Client: The target is proline iminopeptidase from Clostridia: MAEYELDYSEFIEVNGDRQNVRVRAAKKGLPVVLFLHGGPGVCDRHQIIGNHSALAEKFTLVCWDQRGSGKSYTSALRRQNLSVDTFVSDVEFMLEYLTGKFGVRKVAVVGHSWGSIIGTLAVSRRPDLVSVYIGEGQFVDGDSNEAESYRFCLEEARKRGDKKALKALEGCAPVDGVYASHKAMMAQRDCLSRYGGAIYHGDEGLVKGLLMPLLKSPEYSLGDILKYARGATYLTDVIWSDVVGQRLSRIKKLDVPVAVTQGRHDYNTPSALAKKWFDELEAPYKKWVWFEDSAHSPDQEEPDKWRAALDEILTETAAL

The starting minibinder is: MFFFFNYYIFEKILILAFEEFMKNPDTPKSTEERQDLLVKLVQKYEKKFRKKFDDDDDDFEDEF

This is the structural model for those sequences.
């Protein structure tokens, strides 16, 4: 039975908003790792704690239900003026909070998907507080990401002779990352899922892939799961245009160690674009780790390899 | 961007299923029975969405 000196959750005030933080560590004084979930609004503490608590023997694991997400959701979210920068400012606050709370000089940041947007931006602003940035499903440019994801789906539909998908996709390429209709966007995302560009090992569907992990975990009550759904829906609806407008390719240098753990088959945040950005990026330490049997979520599809990669990266960069 | 189709649809369907679950006067008493009912409601709305989406019905997509 694993024993943890730190194993709690709490609400804290983040830039005028109450947000829930989850902490697990075998001992006090261990290096701190902040996990930035994707979405926005797609909290993942149940996956991180459920699959990766072996890391708590060496690290203080910090999961955070971001503004309007999971346990942090309230209807007051609808009265807030939200942008990507709102969440970047929250990450900066979390870095200050965690360094103070745990008496560490720097925090490791792991950004998944949407979390790689706000993680990359916050790390660029506060390299003084970050020991390493680790991307997973690394975002680069919203327009190019959507174009590449669309191209993949169109090519796969042609290769497979998928007549229904071809009718829905042909002539419907996104312009500057924006689809001409919601129907075209949904058709592209349906193809992406069915073609293994989001989950490589097959579509587990809504119940097995999404609902049951939430229900089986002790991290969220049924009431929390409803808050989770409401927050994720609202945030996606209101912030998507700002997400599509992001251009991380303009960041040519980061003054911290950088690693990326990326699925070979990721076409949700396409790996070719992430690799191109990474190869051109200037940073004091760089490490790229391919996951040959993964798409958008190596932490879920190849959990043992991902955990080992994180342990290695966190250990190596702590010695710097 | 994410598992956008699965997450976007899951969230919409989950809200619909939860709203029906919370209004059910005959809510099962055990945790397992409650989870089973919620799973069935999610499956019901998933089936409705898939049918409307496959039938090219434009008026379903954002509400159900």
């Amino acid at each position: 039975m694993a024993e943890y000196e730190l194993d709690y959750s709490e609400f804290i005030e983040v830039n005028g908003d109450r947000q829930n933080v989850r902490v697990r560590a075998a001992k006090k004084g261990l290096p701190v790792v902040l996990f930035l979930h994707g979405g926005p609004g797609v909290c993942d503490r149940h996956q991180i704690i459920g699959n990766h608590s072996a890391l708590a023997e060496k690290f203080t694991l910090v999961c955070w239900d971001q503004r309007g997400s999971g346990k942090s959701y309230t209807s007051a979210l609808r009265r807030q003026n939200l942008s990507v920068d709102t969440f970047v400012s929250d990450v900066e606050f979390m870095l200050e909070y965690l360094t103070g709370k745990f008496g560490v000089r720097k925090v490791a940041v792991v950004g998944h998907s949407w979390g790689s947007i706000i993680g990359t931006l916050a790390v660029s602003r506060r390299p003084d507080l970050v020991s390493v940035y680790i991307g997973e499903g690394q975002f680069v440019d919203g327009d190019s990401n959507e174009a590449e994801s669309y191209r993949f789906c169109l090519e796969e539909a042609r290769k497979r002779g998928d007549k229904k998908a071809l009718k829905a996709l042909e002539g419907c390429a996104p312009v500057d990352g924006v689809y001409a209709s919601h129907k075209a966007m949904m058709a592209q995302r349906d193809c992406l899922s069915r073609y293994g560009g989001a989950i490589y090992h097959g579509d587990e569907g809504l119940v097995k892939g999404l609902l049951m992990p939430l229900l089986k975990s002790p991290e969220y009550s049924l009431g929390d799961i409803l808050k989770y759904a409401r927050g994720a829906t609202y945030l996606t609806d209101v912030i998507w245009s700002d997400v599509v407008g992001q251009r991380l390719s303009r960041i040519k240098k980061l003054d911290v160690p950088v690693a990326v753990t990326q699925g070979r088959h990721d076409y949700n945040t396409p790996s070719a674009l992430a690799k191109k950005w990474f190869d051109e990026l200037e940073a004091p330490y760089k490490k790229w780790v391919w996951f040959e049997d993964s798409a958008h979520s190596p932490d879920q599809e190849e959990p043992d390899k991902w955990r080992a990669a994180l342990d290695e990266i966190l250990t190596e960069t702590a010695a710097l | 961007m994410f598992f956008f189709f699965n997450y976007y649809i899951f969230e919409k369907i989950l809200i619909l299923a939860f709203e029906e679950f919370m209004k059910n006067p005959d809510t099962p008493k055990s945790t397992e029975e409650r989870q089973d009912l919620l799973v069935k409601l999610v499956q019901k709305y998933e089936k409705k969405f898939r049918k409307k989406f496959d039938d090219d019905d434009d008026d379903f997509e954002d509400e159900f």

Consultant: All structures and outcomes here are model predictions, untested by experiment.

Client: In the first step, do the binder edits F2->K, F5->L and F53->Y improve recognition of the target?

Consultant: No, predicted recognition worsens greatly. In the parent sequence, F2 makes a backbone hydrogen bond to target N268, while F5 and F53 lie against target M186 and D190. The variant cannot be placed reliably, so its contacts offer no explanation.

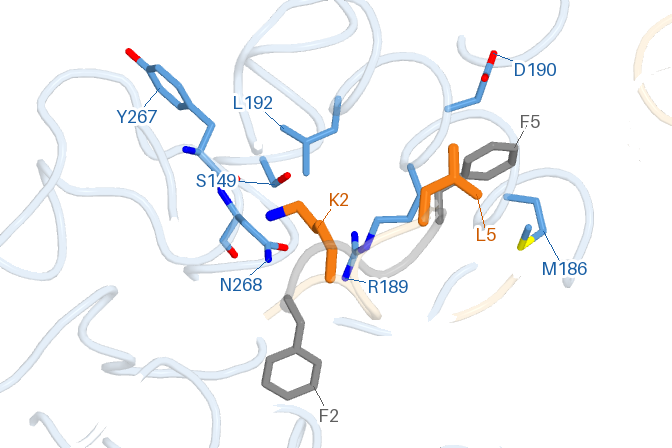
F2->K and F5->L overlaid on the parent pose, with old side chains gray, new ones orange, and target residues including M186, R189 and N268 blue. Only one of the repeated predictions is pictured each time, with dashes for its possible hydrogen bonds; only those that persist from model to model count as bonds in the text.

Client: Are L38->I, F53->T and D54->E enhancing, neutral or detrimental for affinity?

Consultant: Detrimental, by prediction. Binder I38 settles against target L222, but T53 gives up the ring's contacts with target M186, A187 and D190, and E54 loses the salt bridge to target K164 despite keeping its charge. Those losses probably outweigh the gain.

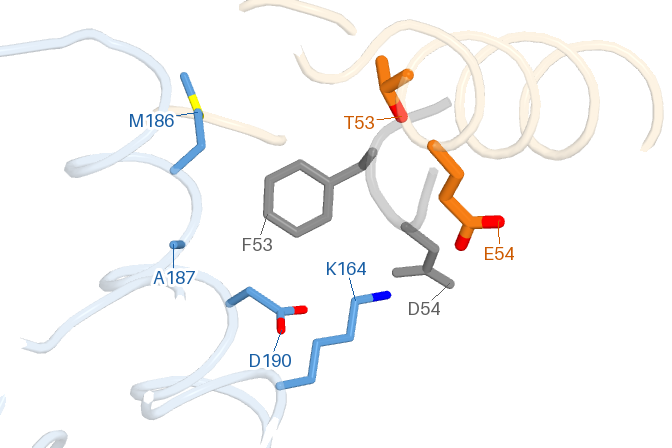
F53->T and D54->E beside target K164, M186, A187 and D190.

Client: F2->K, Q35->I and F53->Y: keep or toss?

Consultant: Toss; predicted binding is far worse. Binder Q35 originally touches target L215, but no trustworthy pose emerges for comparison. F2->K and F53->Y recur from the first step, making either a suspect.

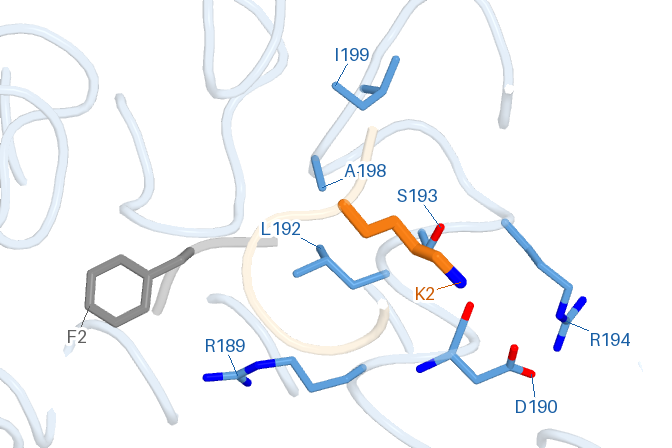
F2->K overlaid on the parent pose, near target R189, D190 and L192.

Client: Do M1->G, F5->L and D54->M improve recognition?

Consultant: No, modelled recognition worsens. The binder shifts, and its first residue trades packing against target W240 for a backbone hydrogen bond to target H112. L5 still reaches target M186 and R189, but uncharged M54 cannot form the salt bridge with target K164, which may contribute.

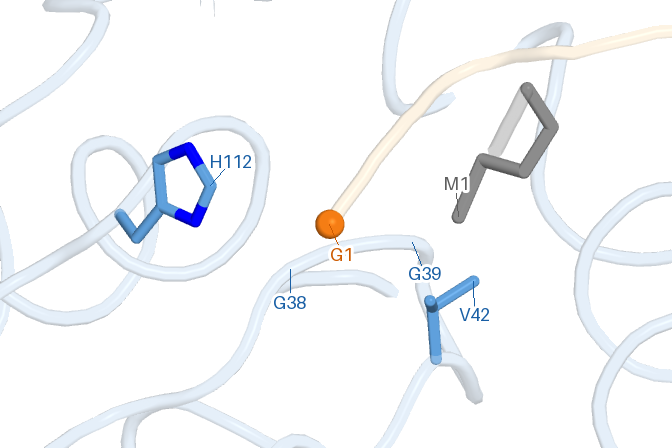
M1->G near target G39 and H112, with the parent overlaid on the new pose.

Client: How would you classify F2->A, E11->Q and L14->Q?

Consultant: Enhancing for predicted affinity, so this becomes the parent sequence. Binder A2 has no stable contact. Q11 keeps target A229 and A232 and adds Y228 and T233, while Q14 moves from target I225 and A229 to L206. Removing a charge beside the target's alanines may help, though no edit is isolated.

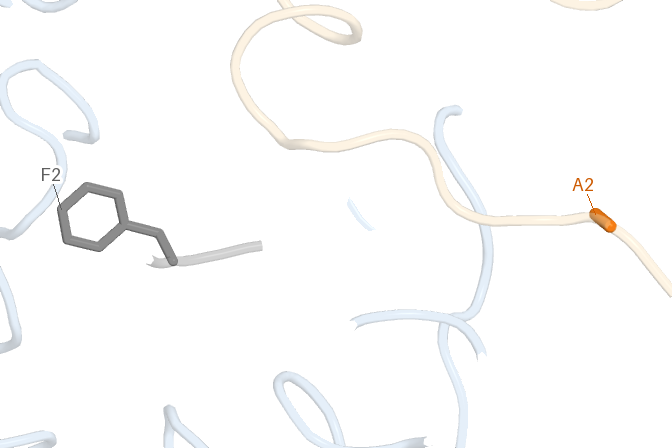
F2->A, with the parent overlaid on the new pose and no target residue close enough to draw.

Client: Keep or toss F3->I, K12->N and F49->L?

Consultant: Toss; computed binding worsens sharply. Binder I3 gains contacts with target R189 and T236, but the shorter N12 nearly lets go of target T233, and L49 loses a faint touch on target M186. These modest changes hardly explain so large a drop.

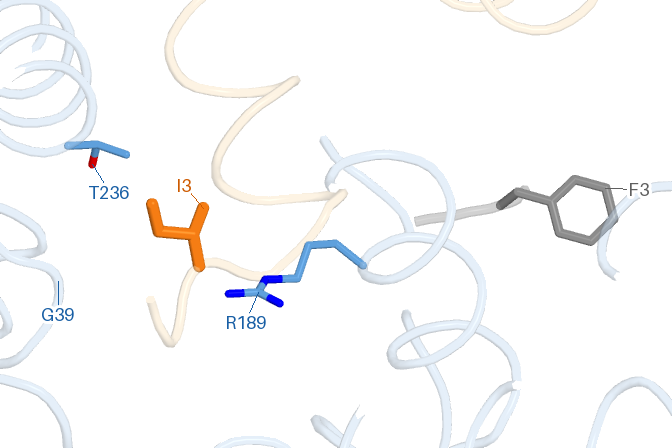
F3->I near target G39, R189 and T236, with the parent overlaid on the new pose.

Client: Does recognition improve with F4->R, Y8->Q and D54->Q?

Consultant: No, it is predicted to worsen. Binder Y8 spans target H182, T233 and T236 and hydrogen-bonds to D237; in a shifted pose, Q8 keeps only T236. Q54 loses the bridge to target K164. R4 newly meets target I199, apparently without compensating.

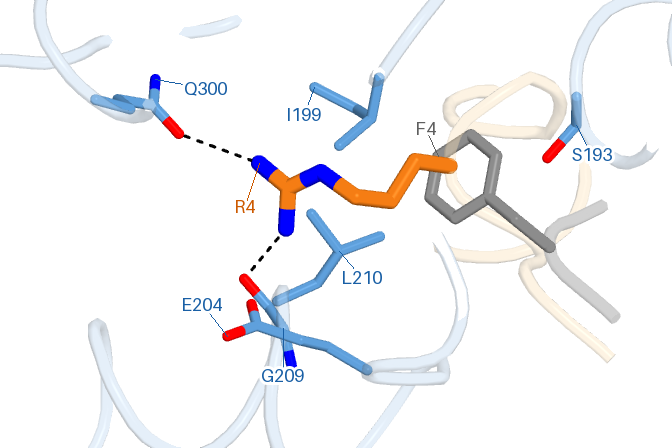
F4->R near target I199 and E204, with the parent overlaid on the new pose.

Client: Enhancing, neutral or detrimental: I9->W, F10->H and V42->I?

Consultant: Detrimental to expected affinity. Binder W9 still meets target M186, and I42 adds target V207. But where F10 covers target G205, L206 and L210, H10 retains only L206. A polar ring plausibly suits these leucines less well.

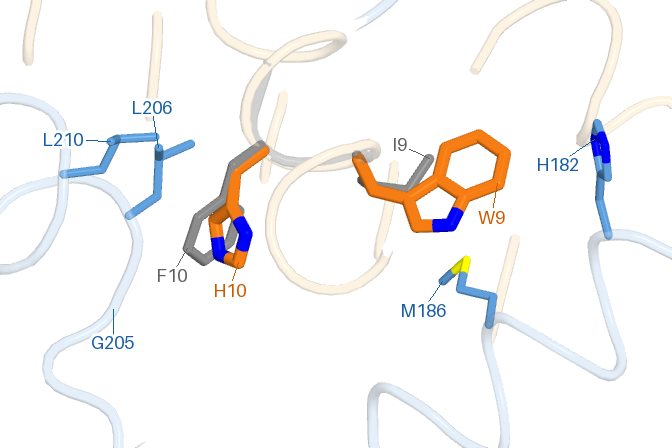
F10->H and I9->W beside target M186, L206 and L210.

Client: Y8->H, F10->V and F18->L: keep or toss, binding-wise?

Consultant: Toss; predicted binding falls steeply. Binder H8 preserves the hydrogen bond to target D237 but loses H182 and T236. V10 loses target G205 and L210, and L18 loses target L222. Shrinking these aromatics together probably removes too much packing.

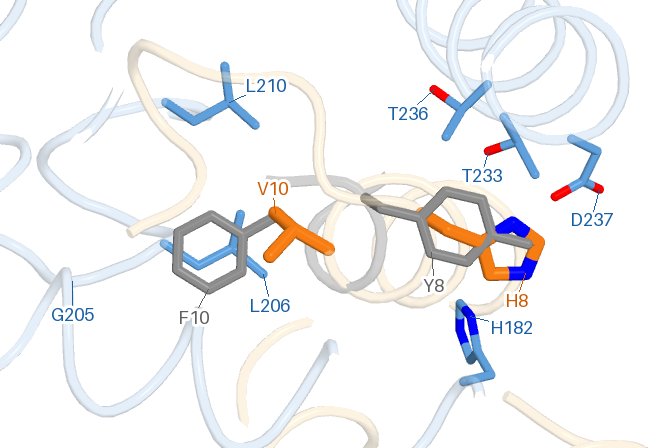
Y8->H and F10->V beside target L206, L210, T233 and D237.

Client: Do Y8->R, F18->Y and F53->S confer better recognition?

Consultant: No, modelled recognition is much worse, with no dependable pose. The parent's F18 sits against target L222, I225 and L226, where a hydroxyl might be unwelcome, but losing the binder's rings at 8 and 53 could matter as much.

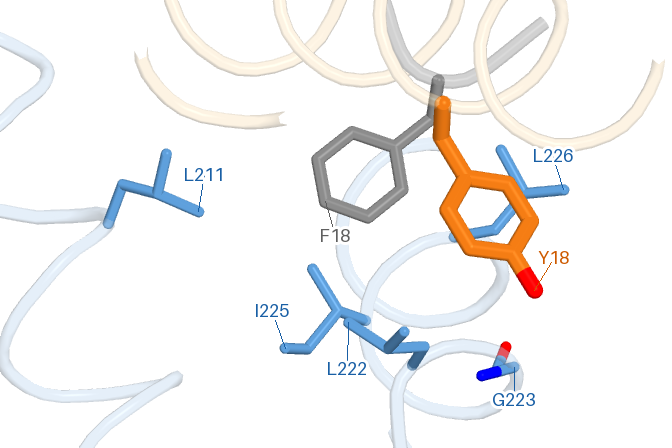
F18->Y beside target L222, I225 and L226.

Client: How do you classify N6->S, Q11->A and Q14->L?

Consultant: Enhancing, the predictions say, and this becomes the parent sequence. The restored binder L14 returns to target I225 and A229, A11 touches only target A229, and S6 grazes target L206 and L210. Binder F10 also gains target L214. A less polar helix face likely suits this greasy surface, though the edits share the credit.

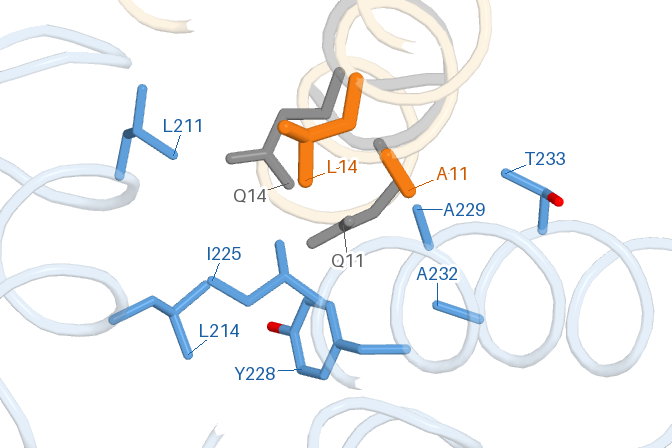
Q11->A and Q14->L beside target I225, Y228 and A229.

Client: Would you keep or toss K12->R, F53->Y and D62->Q?

Consultant: Either. Predicted binding is about the same, so the parent sequence stays. Binder R12 meets target T233 as lysine does, Y53 only brushes target A187 and D190, and position 62 has no lasting contact either way. Tolerance of Y53 here points toward F2->K as the earlier problem.

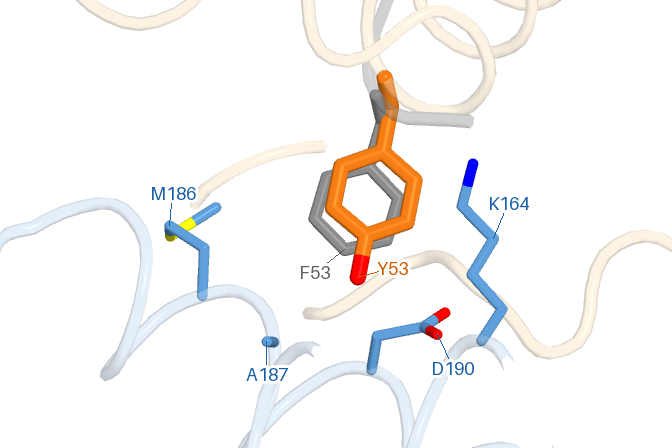
F53->Y beside target M186, A187 and D190.

Client: Do F53->Y, D58->F and D62->Q improve recognition?

Consultant: No; computed recognition is essentially unaffected. Binder Y53 holds target M186 and D190, F58 newly reaches M186, and Q62 stays free. Binder R50 loses its salt bridge to target D190, so gains and losses may cancel.

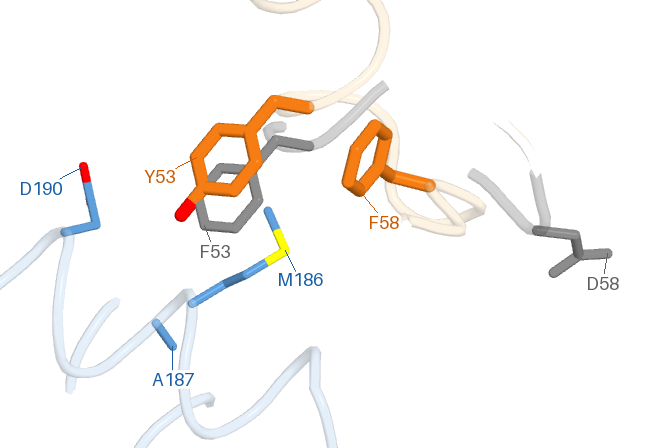
F53->Y and D58->F beside target M186, A187 and D190.

Client: What is the effect of F10->L, F18->M and F60->S on affinity?

Consultant: Detrimental, as modelled. The pose moves: binder L10 loses target L214 and Y228, M18 loses target I225, and S60 leaves target M186. Hydrophobicity alone seems not to replace a broad ring at 10 or 18, though neither is changed alone.

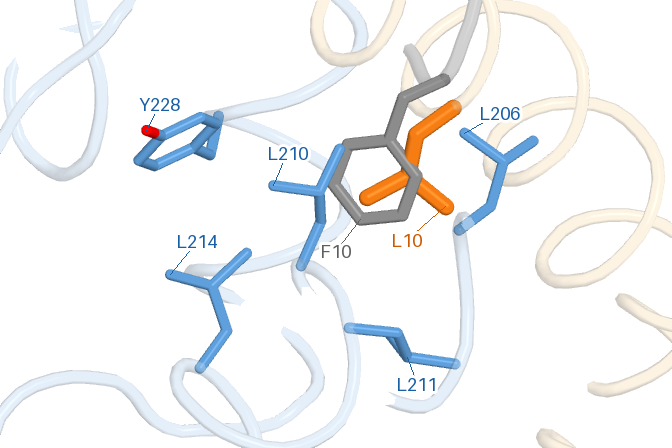
F10->L among target L206, L210, L211, L214 and Y228.

Client: Y8->F, I9->Q and E46->V: keep or toss?

Consultant: Toss; expected binding is far worse. Without the hydroxyl, binder F8 cannot hydrogen-bond to target D237 and keeps only T236. Q9 puts a polar group against target M186, and V46 nearly loses target L206. Each could contribute.

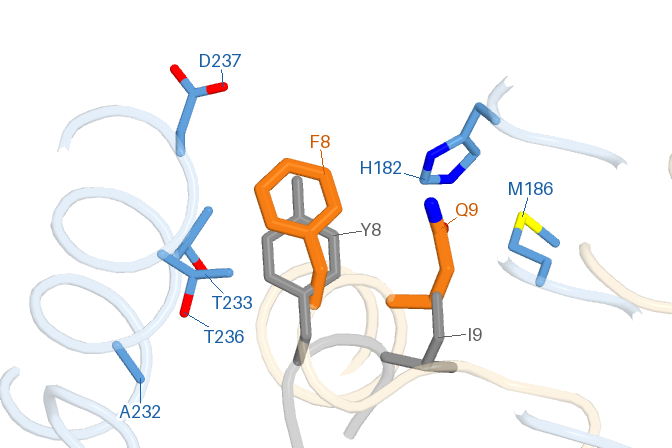
Y8->F and I9->Q beside target M186, T236 and D237.

Client: Is recognition better with F4->I, F5->L and E61->Y?

Consultant: No; predicted recognition hardly changes. As the pose shifts, binder I4 exchanges target T236 and W240 for N268 and H296. L5 adds target M186 and D190 to R189, and Y61 stays by target H182 and K183. The binder's ends appear adaptable.

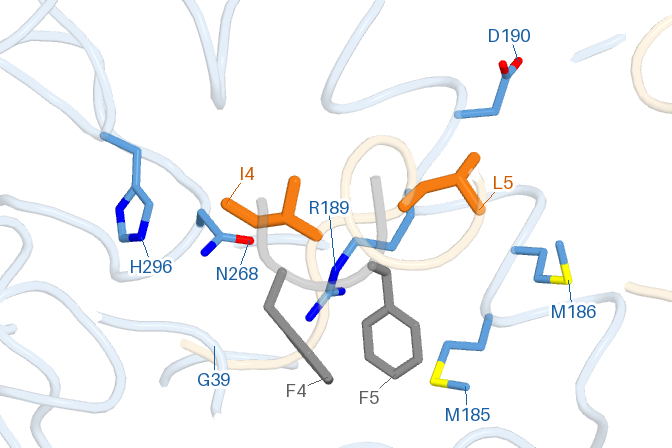
F5->L and F4->I near target M186, R189, N268 and H296.

Client: Are A2->V, Q35->M and D56->G enhancing, neutral or detrimental?

Consultant: Neutral for predicted affinity. Binder V2 leaves target R189 and L192 for P40, W114, W240 and V243, and M35 keeps target L215. G56 forfeits the salt bridge to target K183, perhaps offsetting the new packing.

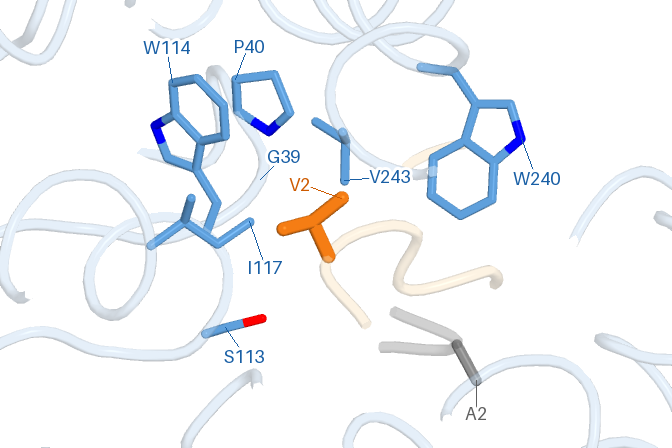
A2->V near target P40, W114, W240 and V243, with the parent overlaid on the new pose.

Client: Which design is best overall?

Consultant: The parent sequence from step eleven, carrying F2->A, N6->S and E11->A relative to the start. It is predicted to bind far better, with a confidently modelled interface: MAFFFSYYIFAKILILAFEEFMKNPDTPKSTEERQDLLVKLVQKYEKKFRKKFDDDDDDFEDEF

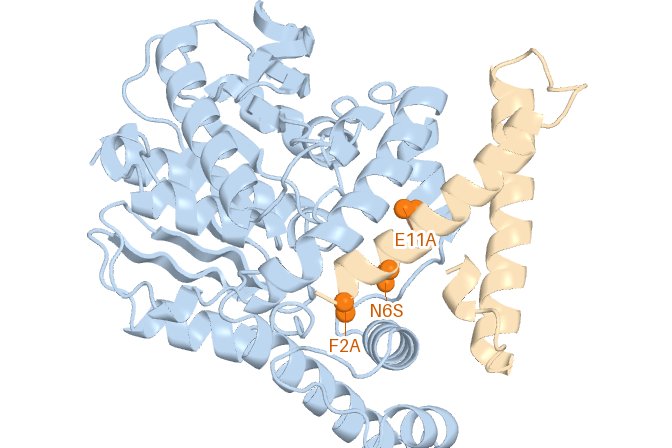
The final complex, with the target pale blue, the binder pale orange and side chains that differ from the start as orange spheres.

Client: What does this target want from a binder?

Consultant: The predictions favor a largely hydrophobic face on the binder's first helix. F10 covers target L206, L210, L211 and L214, and F18 covers target L222, I225 and L226. Small A11 and aliphatic L14 and I15 surround target A229, while Y8 offers both a ring and a hydroxyl for target D237. Binder I9 and an aromatic at 53 suit the patch around target M186, and D54 pairs with target K164.

They disfavor smaller or more polar replacements at binder positions 10 and 18, replacing Y8 or D54, losing the ring at 53, and probably lysine at 2. Positions 4, 5, 61 and 62 look more forgiving. Because the edits come in groups, each single-position preference remains an inference.